User: The target is a YueH-like family protein from Staphylococcus.

Target sequence: MQIRHLPDDTRVYLHKDDQIHHYFVGIPDYNWSLELTTHVDTCEMKEEIIMHLFTIFDEQKCTQIATRVIEWIDEY

Starting antibody Fv: VH: QITLKESGPTLVKPTQTLTLTCTFSGFDSSGEVWMLSWIRQPPGKALEWLASIFAYKRKIYNPSLKSRLTVTKDTSKNQVVLTMTNMDPVDTATYYCARWSNGAFRYWGQGTLVTVSS VL: DIQMTQSPSSLSTSVGDRVTITCRASQDIDDRLAWYQQKPGKAPKLLIYDATTLQSGVASRFSGSGSGTDFTFTISSLQPEDVATYFCQQGEGLPYTFGQGTKLEIK

Computed backbone of the complex, before any changes:
């Protein structure tokens, strides 16, 4: 499990579970978490993240968060 | 300026398949984050969300209608297409195309009334 | 599914009166609630989003309050052009759901 930080210092928990082919993303300050399948491309993962943030933040903020999470997934 | 316009048949017979097209403009269909939705309203009744499609691939459907719905897009034509199978008189409604932005359905087409009758 | 229940279903009142419409969610939706105005034969128009935030270009006599499960929409002084049906809508969970509407008329 990795701990990463958004630019505003918000903590993001990221874990890859190879046994079930998922990433788990958690953001406690937002009371938010998401399970992402690895069986889709990274653009589709990004869109899944955006879809689950869309009611919380505007489009620009959703894109910024999703872009960072995808970068961290690519580095995993 | 974002615009949305619904087009398709206004009358279908029971059991037929409805195909509706939403033509949109004012945002880049290939380079931006967006969600377009189909929402219907039976005469005198509440609005009912049917399906949404995102800019890349994601599609979400109302579970009560999922087996009858397909949403697709053609970004080269700035179009989103709804297909609804096995139409019934209870599906008579005004069908809207709408875009979600910043917490709400902010942009709506004018709507198209679809009547299902023999 | 998150059910949205509006009250009253219809309301008839006078120009200048204060109008209050309530919307109750069957579960906690935080502030993920919008209010729309719809006139006959027209698409809904967004008035309020995030429970309390007035949409740009909407008159200041419209306001919203509440969070969690209980929400209130208010017109501080009813105008003739406010004759319409008003709907709440939750955006917290799928499927997105709408209240059944409140039909507002002038006596």
């Amino acid at each position: 499990m990795q701990i990463r930080h958004l630019p505003d210092d918000t903590r993001v928990y990221l874990h890859k579970d190879d046994q079930i082919h998922h990433y788990f993303v958690g953001i406690p300050d937002y009371n938010w978490s998401l399970e992402l399948t690895t069986h889709v491309d990274t653009c589709e993962m990004k869109e899944e993240i955006i879809m689950h943030l869309f009611t919380i933040f505007d489009e620009q903020k959703c894109t910024q968060i999703a872009t960072r999470v995808i970068e961290w997934i690519d580095e995993y | 300026q974002i615009t949305l316009k619904e087009s398709g048949p206004t009358l279908v017979k029971p059991t037929q398949t409805l195909t509706l097209t939403c033509t949109f403009s004012g945002f880049d269909s290939s380079g931006e984050v967006w969600m377009l939705s189909w929402i219907r309203q039976p005469p005198g009744k509440a609005l009912e969300w049917l399906a949404s499609i995102f800019a890349y691939k994601r599609k979400i459907y109302n579970p009560s209608l999922k087996s009858r719905l397909t949403v697709t897009k053609d970004t080269s034509k700035n179009q989103v297409v709804l297909t609804m199978t096995n139409m019934d008189p209870v599906d008579t409604a005004t069908y809207y195309c709408a875009r979600w932005s910043n917490g709400a359905f902010r942009y709506w087409g004018q709507g198209t009334l679809v009547t299902v009758s023999s | 599914d998150i059910q949205m229940t509006q009250s009253p279903s219809s309301l008839s009142t006078s120009v200048g009166d204060r109008v209050t419409i309530t919307c109750r969610a069957s579960q906690d939706i935080d502030d993920r609630l919008a209010w729309y105005q719809q006139k006959p034969g027209k698409a809904p128009k967004l008035l309020i989003y995030d429970a309390t935030t007035l949409q740009s270009g909407v008159a200041s006599r419209f306001s919203g309050s509440g969070s969690g499960t209980d929400f209130t929409f208010t017109i501080s002084s009813l105008q003739p052009e406010d004759v319409a049906t008003y709907f709440c809508q939750q955006g917290e969970g799928l499927p997105y759901t709408f209240g059944q509407g409140t039909k507002l008329e002038i006596k």

Model: All structures and binding effects here are model predictions, so experiments might show something different.

User: With each chain numbered sequentially, what does heavy-chain G103L do in the first trial?

Model: It is predicted to strengthen binding. Gly103 in CDR-H3 has no lasting contact, whereas leucine lies against target Thr55, Ile56 and Phe57, so the gain probably comes from covering this largely nonpolar patch. Heavy-chain Asn102 also gains a hydrogen bond to the target Glu59 backbone, while heavy-chain Val33 leaves target Phe54. This variant becomes the incumbent, the design to build on and beat.

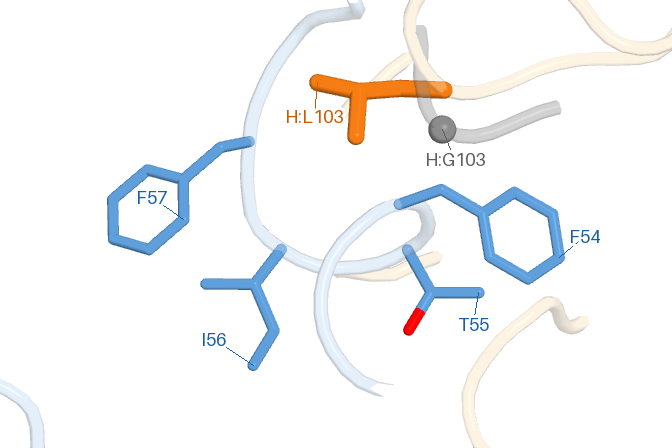
Heavy-chain G103L, with the old residue gray, the new one orange, and target Phe54, Thr55, Ile56 and Phe57 blue. Dashes in these pictures mark polar contacts in a single prediction; some don't hold up in repeat predictions, and the text doesn't count them.

User: What about heavy-chain M35I?

Model: Predicted affinity is about unchanged, and the incumbent stays. Both methionine and isoleucine at this CDR-H1 position meet target Phe54, suggesting that either hydrophobic side chain serves. Elsewhere, heavy-chain Lys57 stops resting against target Glu44.

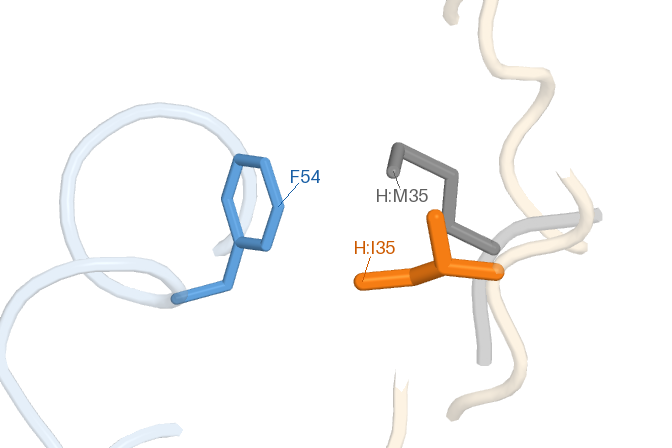
Heavy-chain M35I beside target Phe54.

User: How does heavy-chain Y56Q/S101N fare?

Model: It underperforms badly in silico and is dropped. In the incumbent, Tyr56 of CDR-H2 hydrogen-bonds to target Asp41 and lies across Asp41, Cys43 and Glu44, while Ser101 of CDR-H3 hydrogen-bonds to target Glu59. The variant cannot be placed reliably, so its contacts are unknown. Losing the aromatic ring may matter, but the substitutions cannot be separated.

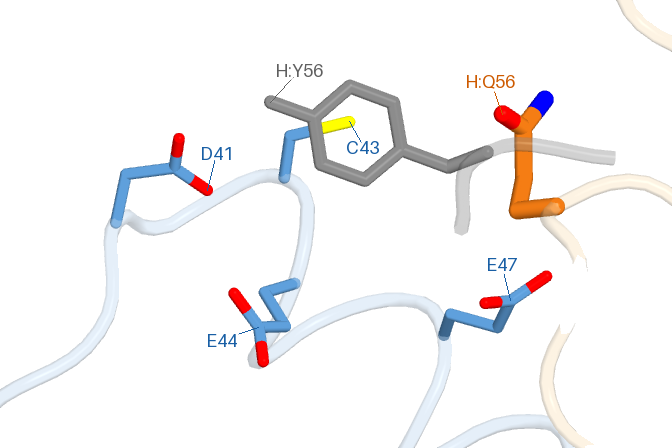
Heavy-chain Y56Q with target Asp41, Cys43, Glu44 and Glu47.

User: And heavy-chain R58G?

Model: Predicted affinity rises, making this the incumbent. Arg58 in CDR-H2 forms a salt bridge with target Glu48 and leans on Glu47 and Met51. Glycine keeps only the backbone hydrogen bond to target Glu47, and heavy-chain Val33 regains target Phe54. The lost contacts do not explain a gain; perhaps glycine lets the loop adopt its binding shape with less strain.

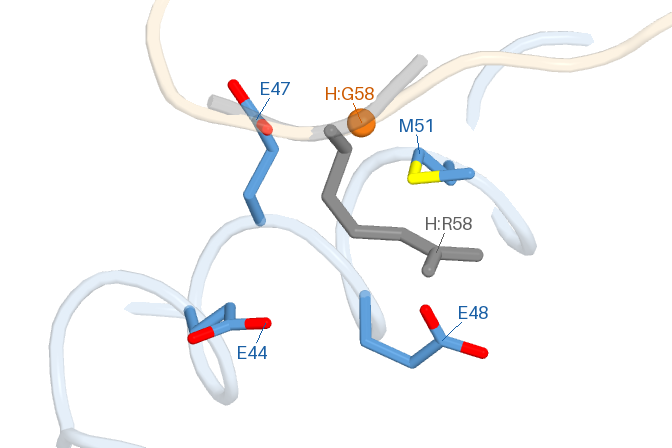
Heavy-chain R58G near target Glu44, Glu47, Glu48 and Met51.

User: What happens with heavy-chain F54N plus light-chain G91N?

Model: The pair is predicted to weaken binding greatly and is discarded. Heavy-chain Phe54 in CDR-H2 nestles against target Glu47, Met51 and the target's own Phe54, while light-chain Gly91 in CDR-L3 only grazes target Thr55. No trustworthy arrangement emerges for the variant. A small polar amide is plausibly a poor replacement for a ring on that mostly greasy surface, though either substitution could contribute.

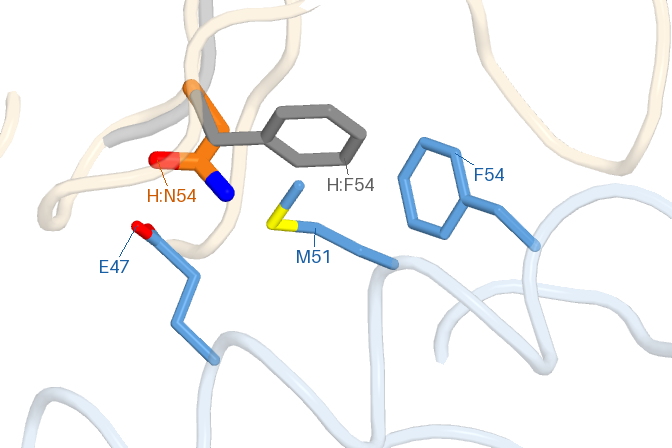
Heavy-chain F54N, laid onto the earlier design's pose, with target Glu47, Met51 and Phe54.

User: What of heavy-chain Y56I with light-chain R32T?

Model: Predicted affinity falls steeply, so the incumbent stands. Isoleucine lacks the ring and hydroxyl that heavy-chain Tyr56 offers target Asp41. Threonine is much shorter than light-chain Arg32 in CDR-L1, which hydrogen-bonds to the target Thr55 backbone and contacts Ile56. The modelled complex is too uncertain to show which interactions survive.

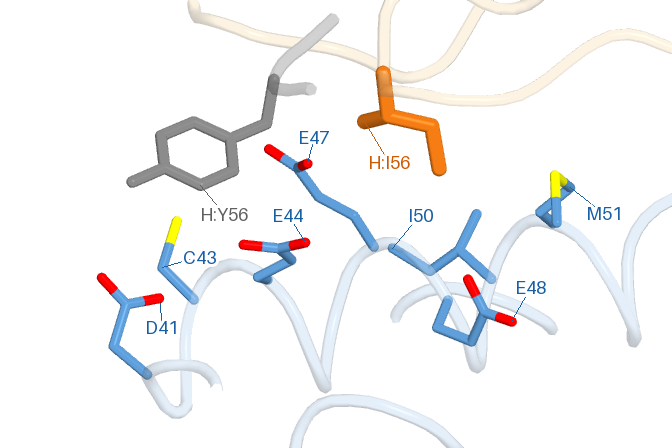
Heavy-chain Y56I among target residues including Asp41, Cys43, Glu44 and Glu47.

User: And heavy-chain Y56R with light-chain R32N?

Model: This also underperforms by a wide margin in silico and is set aside. Heavy-chain Arg56 touches target Cys43 and Glu47 and keeps the backbone hydrogen bond to Glu47, but loses Asp41 and Glu44. Light-chain Asn32 still bonds to the target Thr55 backbone but loses Ile56, and light-chain Gly91 gains a backbone hydrogen bond to target Thr55. A positive charge seems no substitute for tyrosine's fit, even on an acidic patch, although the light-chain change clouds that inference.

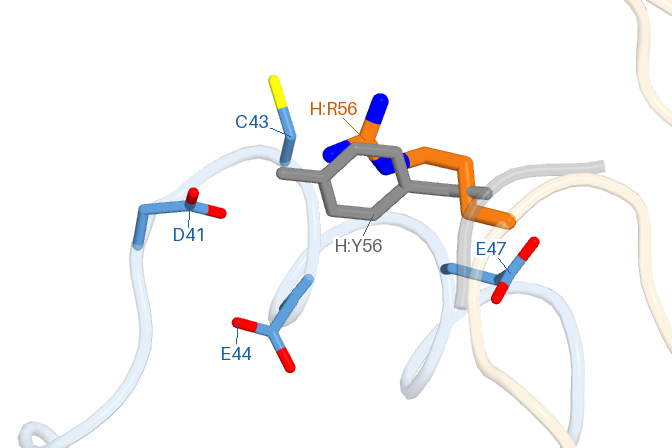
Heavy-chain Y56R facing target Asp41, Cys43, Glu44 and Glu47.

User: What does heavy-chain M35I do now that heavy-chain Gly58 is present?

Model: It performs about level with the incumbent in silico and is not kept. Isoleucine meets target Phe54 as methionine does. Light-chain Tyr96 gains contact with that ring while heavy-chain Val33 loses it, possibly an even trade.

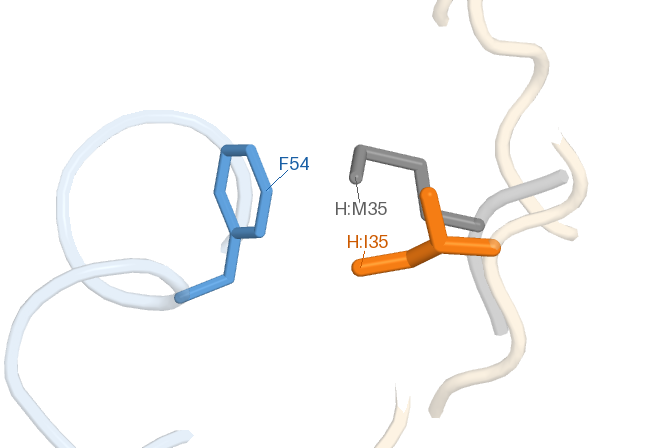
Heavy-chain M35I next to target Phe54.

User: And heavy-chain M35Y?

Model: It is predicted to weaken binding, so methionine stays. Tyrosine still reaches target Phe54, with the same exchange of heavy-chain Val33 for light-chain Tyr96 seen with isoleucine. The contacts therefore do not explain the drop; a bulkier, more polar side chain may fit this space less well.

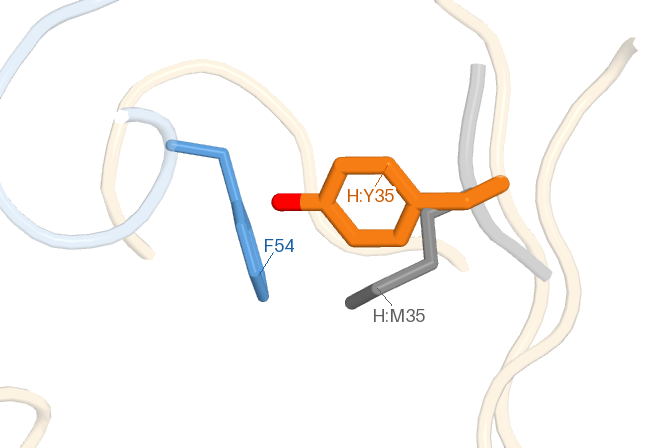
Heavy-chain M35Y alongside target Phe54.

User: How does light-chain R32L/Y96L compare?

Model: Predicted affinity hardly moves, and the incumbent remains. Leu32 gives up arginine's hydrogen bond to the target Thr55 backbone and only brushes Thr55 and Ile56. In CDR-L3, Leu96 skims target Thr55 where tyrosine sits against it. Meanwhile, heavy-chain Ile60 replaces heavy-chain Val33 against target Phe54, and the light-chain Gly91 backbone bonds to target Thr55, which may offset the losses.

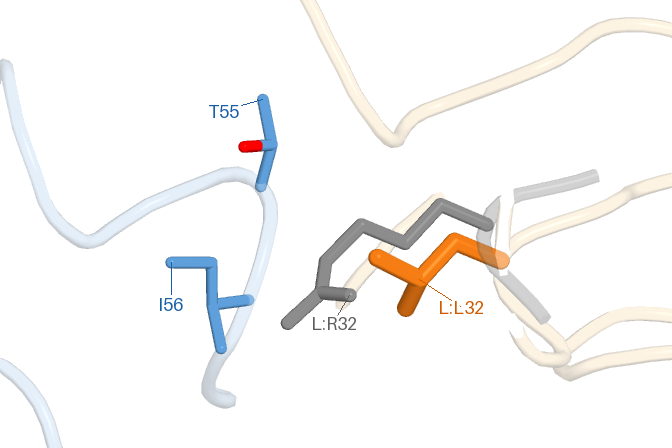
Light-chain R32L with target Thr55 and Ile56.

User: What about heavy-chain M35I with light-chain Y96L?

Model: This pair outperforms the incumbent in silico, and both substitutions are carried forward. Heavy-chain Ile35 keeps the contact with target Phe54, light-chain Leu96 has only a faint one with target Thr55, and heavy-chain Ile60 again takes over from Val33 at target Phe54. Since M35I alone is neutral on the same background, Y96L appears to help in its company, perhaps by letting the side chains around that ring settle better. No trial tests Y96L alone.

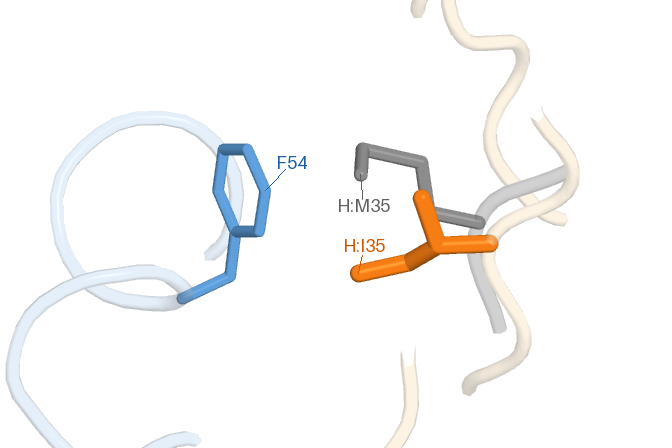
Heavy-chain M35I shown with target Phe54.

User: What does light-chain G91L do?

Model: It leaves predicted binding much the same and is not adopted. Gly91 now has a backbone hydrogen bond to target Thr55, and leucine exchanges this for side-chain contact with the same residue. The two interactions may be of similar worth.

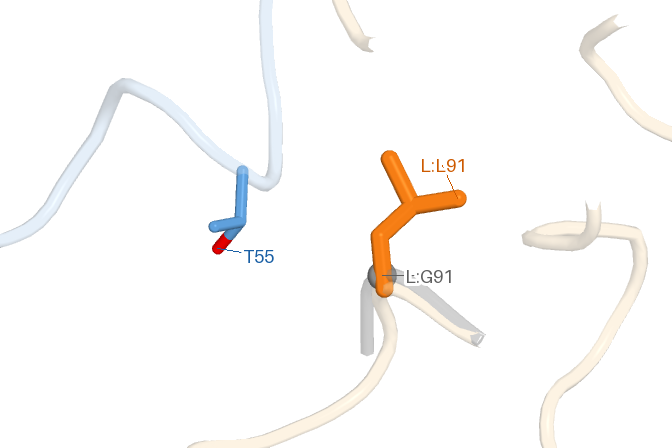
Light-chain G91L beside target Thr55.

User: And light-chain R32H?

Model: The result is a tie in silico, so arginine stays. In this incumbent Arg32 simply rests against target Ile56, and histidine does likewise, suggesting that a full positive charge is unnecessary. Heavy-chain Leu103 also reaches target Asp58, without evident benefit.

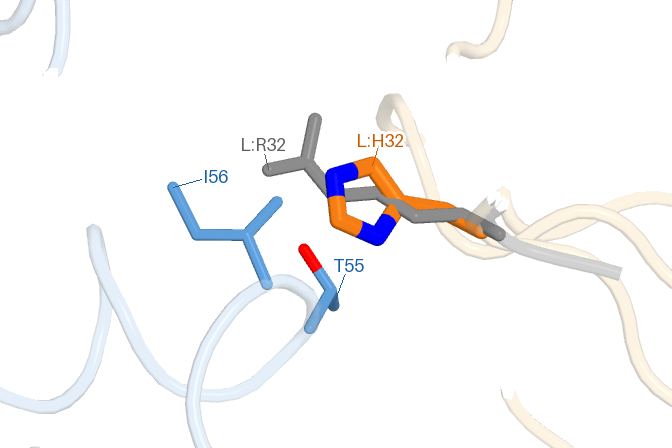
Light-chain R32H near target Thr55 and Ile56.

User: How does heavy-chain V33P fare?

Model: Predicted affinity holds roughly steady, leaving the incumbent in place. Val33 in CDR-H1 contacts target Ile50 and Glu59, whereas proline only grazes Glu59 and Thr63. Heavy-chain Leu103 again picks up target Asp58. Valine's contacts seem either minor or readily compensated.

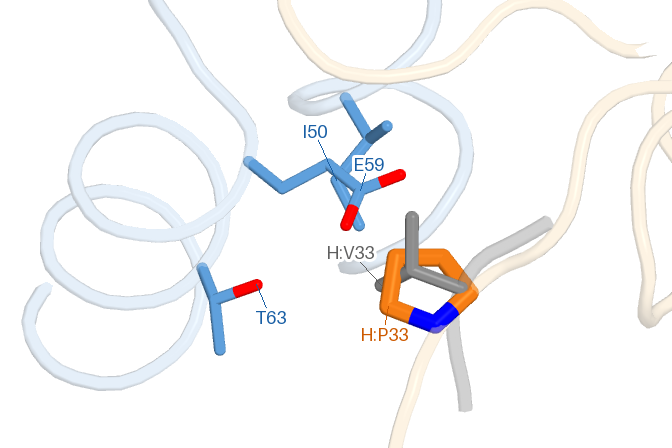
Heavy-chain V33P with target Ile50, Glu59 and Thr63.

User: What happens with heavy-chain Y56M?

Model: Predicted affinity falls, and tyrosine is retained. Methionine touches target Cys43 and Glu47 and preserves the backbone hydrogen bond to Glu47, but loses the hydrogen bond to Asp41 and the contact with Asp41 and Glu44. This trial isolates the position and suggests that tyrosine's ring and hydroxyl matter, consistent with the paired substitutions that remove it.

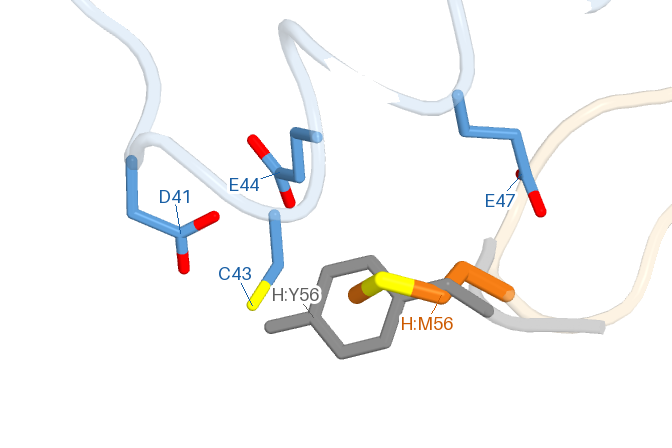
Heavy-chain Y56M facing target Asp41, Cys43, Glu44 and Glu47.

User: And heavy-chain N102Y with light-chain G91Q?

Model: There is no clear change in predicted binding, so neither is kept. Like asparagine, heavy-chain Tyr102 in CDR-H3 lies against target Asp58 and hydrogen-bonds to Glu59, though now through its own backbone. Light-chain Gln91 keeps glycine's bond to target Thr55, adding close contact and a hydrogen bond to that residue's backbone. Heavy-chain Phe54 also reaches target Ile50. The extra contacts may only repay the cost of stripping water from polar groups.

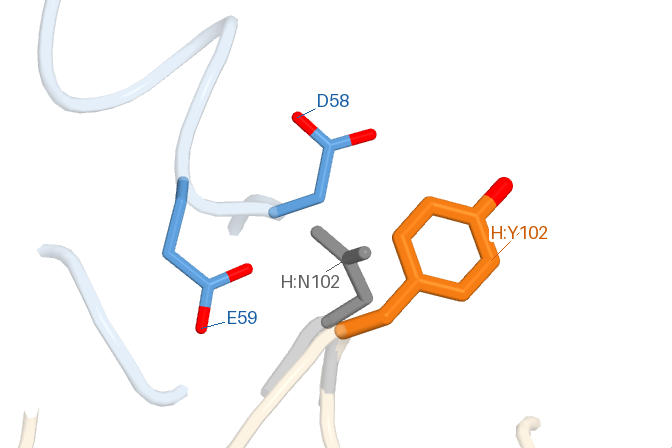
Heavy-chain N102Y beside target Asp58 and Glu59.

User: Which design is best overall?

Model: The one with heavy-chain M35I/R58G/G103L and light-chain Y96L. It far outperforms the start in silico, and its interface is predicted with confidence.

Final sequence: VH: QITLKESGPTLVKPTQTLTLTCTFSGFDSSGEVWILSWIRQPPGKALEWLASIFAYKGKIYNPSLKSRLTVTKDTSKNQVVLTMTNMDPVDTATYYCARWSNLAFRYWGQGTLVTVSS VL: DIQMTQSPSSLSTSVGDRVTITCRASQDIDDRLAWYQQKPGKAPKLLIYDATTLQSGVASRFSGSGSGTDFTFTISSLQPEDVATYFCQQGEGLPLTFGQGTKLEIK

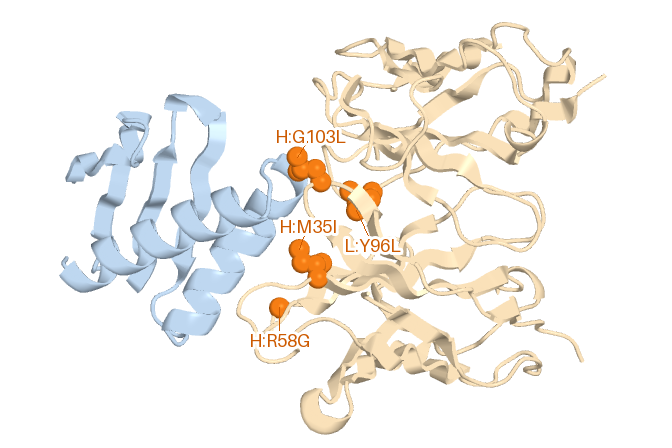
The whole final complex, with the target pale blue, the binder pale orange and side chains that differ from the start as orange spheres.

User: What does this target want from a binder?

Model: The predictions favor an interface carried mainly by the heavy chain. In CDR-H2, they favor tyrosine at 56 against target Asp41, Cys43 and Glu44, and glycine over arginine at 58, with the backbone of heavy-chain residues 55 to 58 bonding to target Glu47. An aromatic ring at heavy-chain 54 probably matters too, though it is only replaced alongside another substitution.

Around target Phe54, they favor hydrophobic cover from heavy-chain Ile35, Phe54, Ile60 and Trp100, with Ile35 accompanied by light-chain Leu96. Leucine at heavy-chain 103 extends that cover over target Thr55, Ile56 and Phe57. Heavy-chain 33 and 102 and light-chain 32 and 91 accept some alternatives without gain.

The predictions disfavor replacing heavy-chain Tyr56, putting tyrosine at heavy-chain 35, or leaving heavy-chain 103 without a side chain. Nor do they reliably reward added hydrogen bonds or positive charge near the target's acidic residues; fit appears to count for more.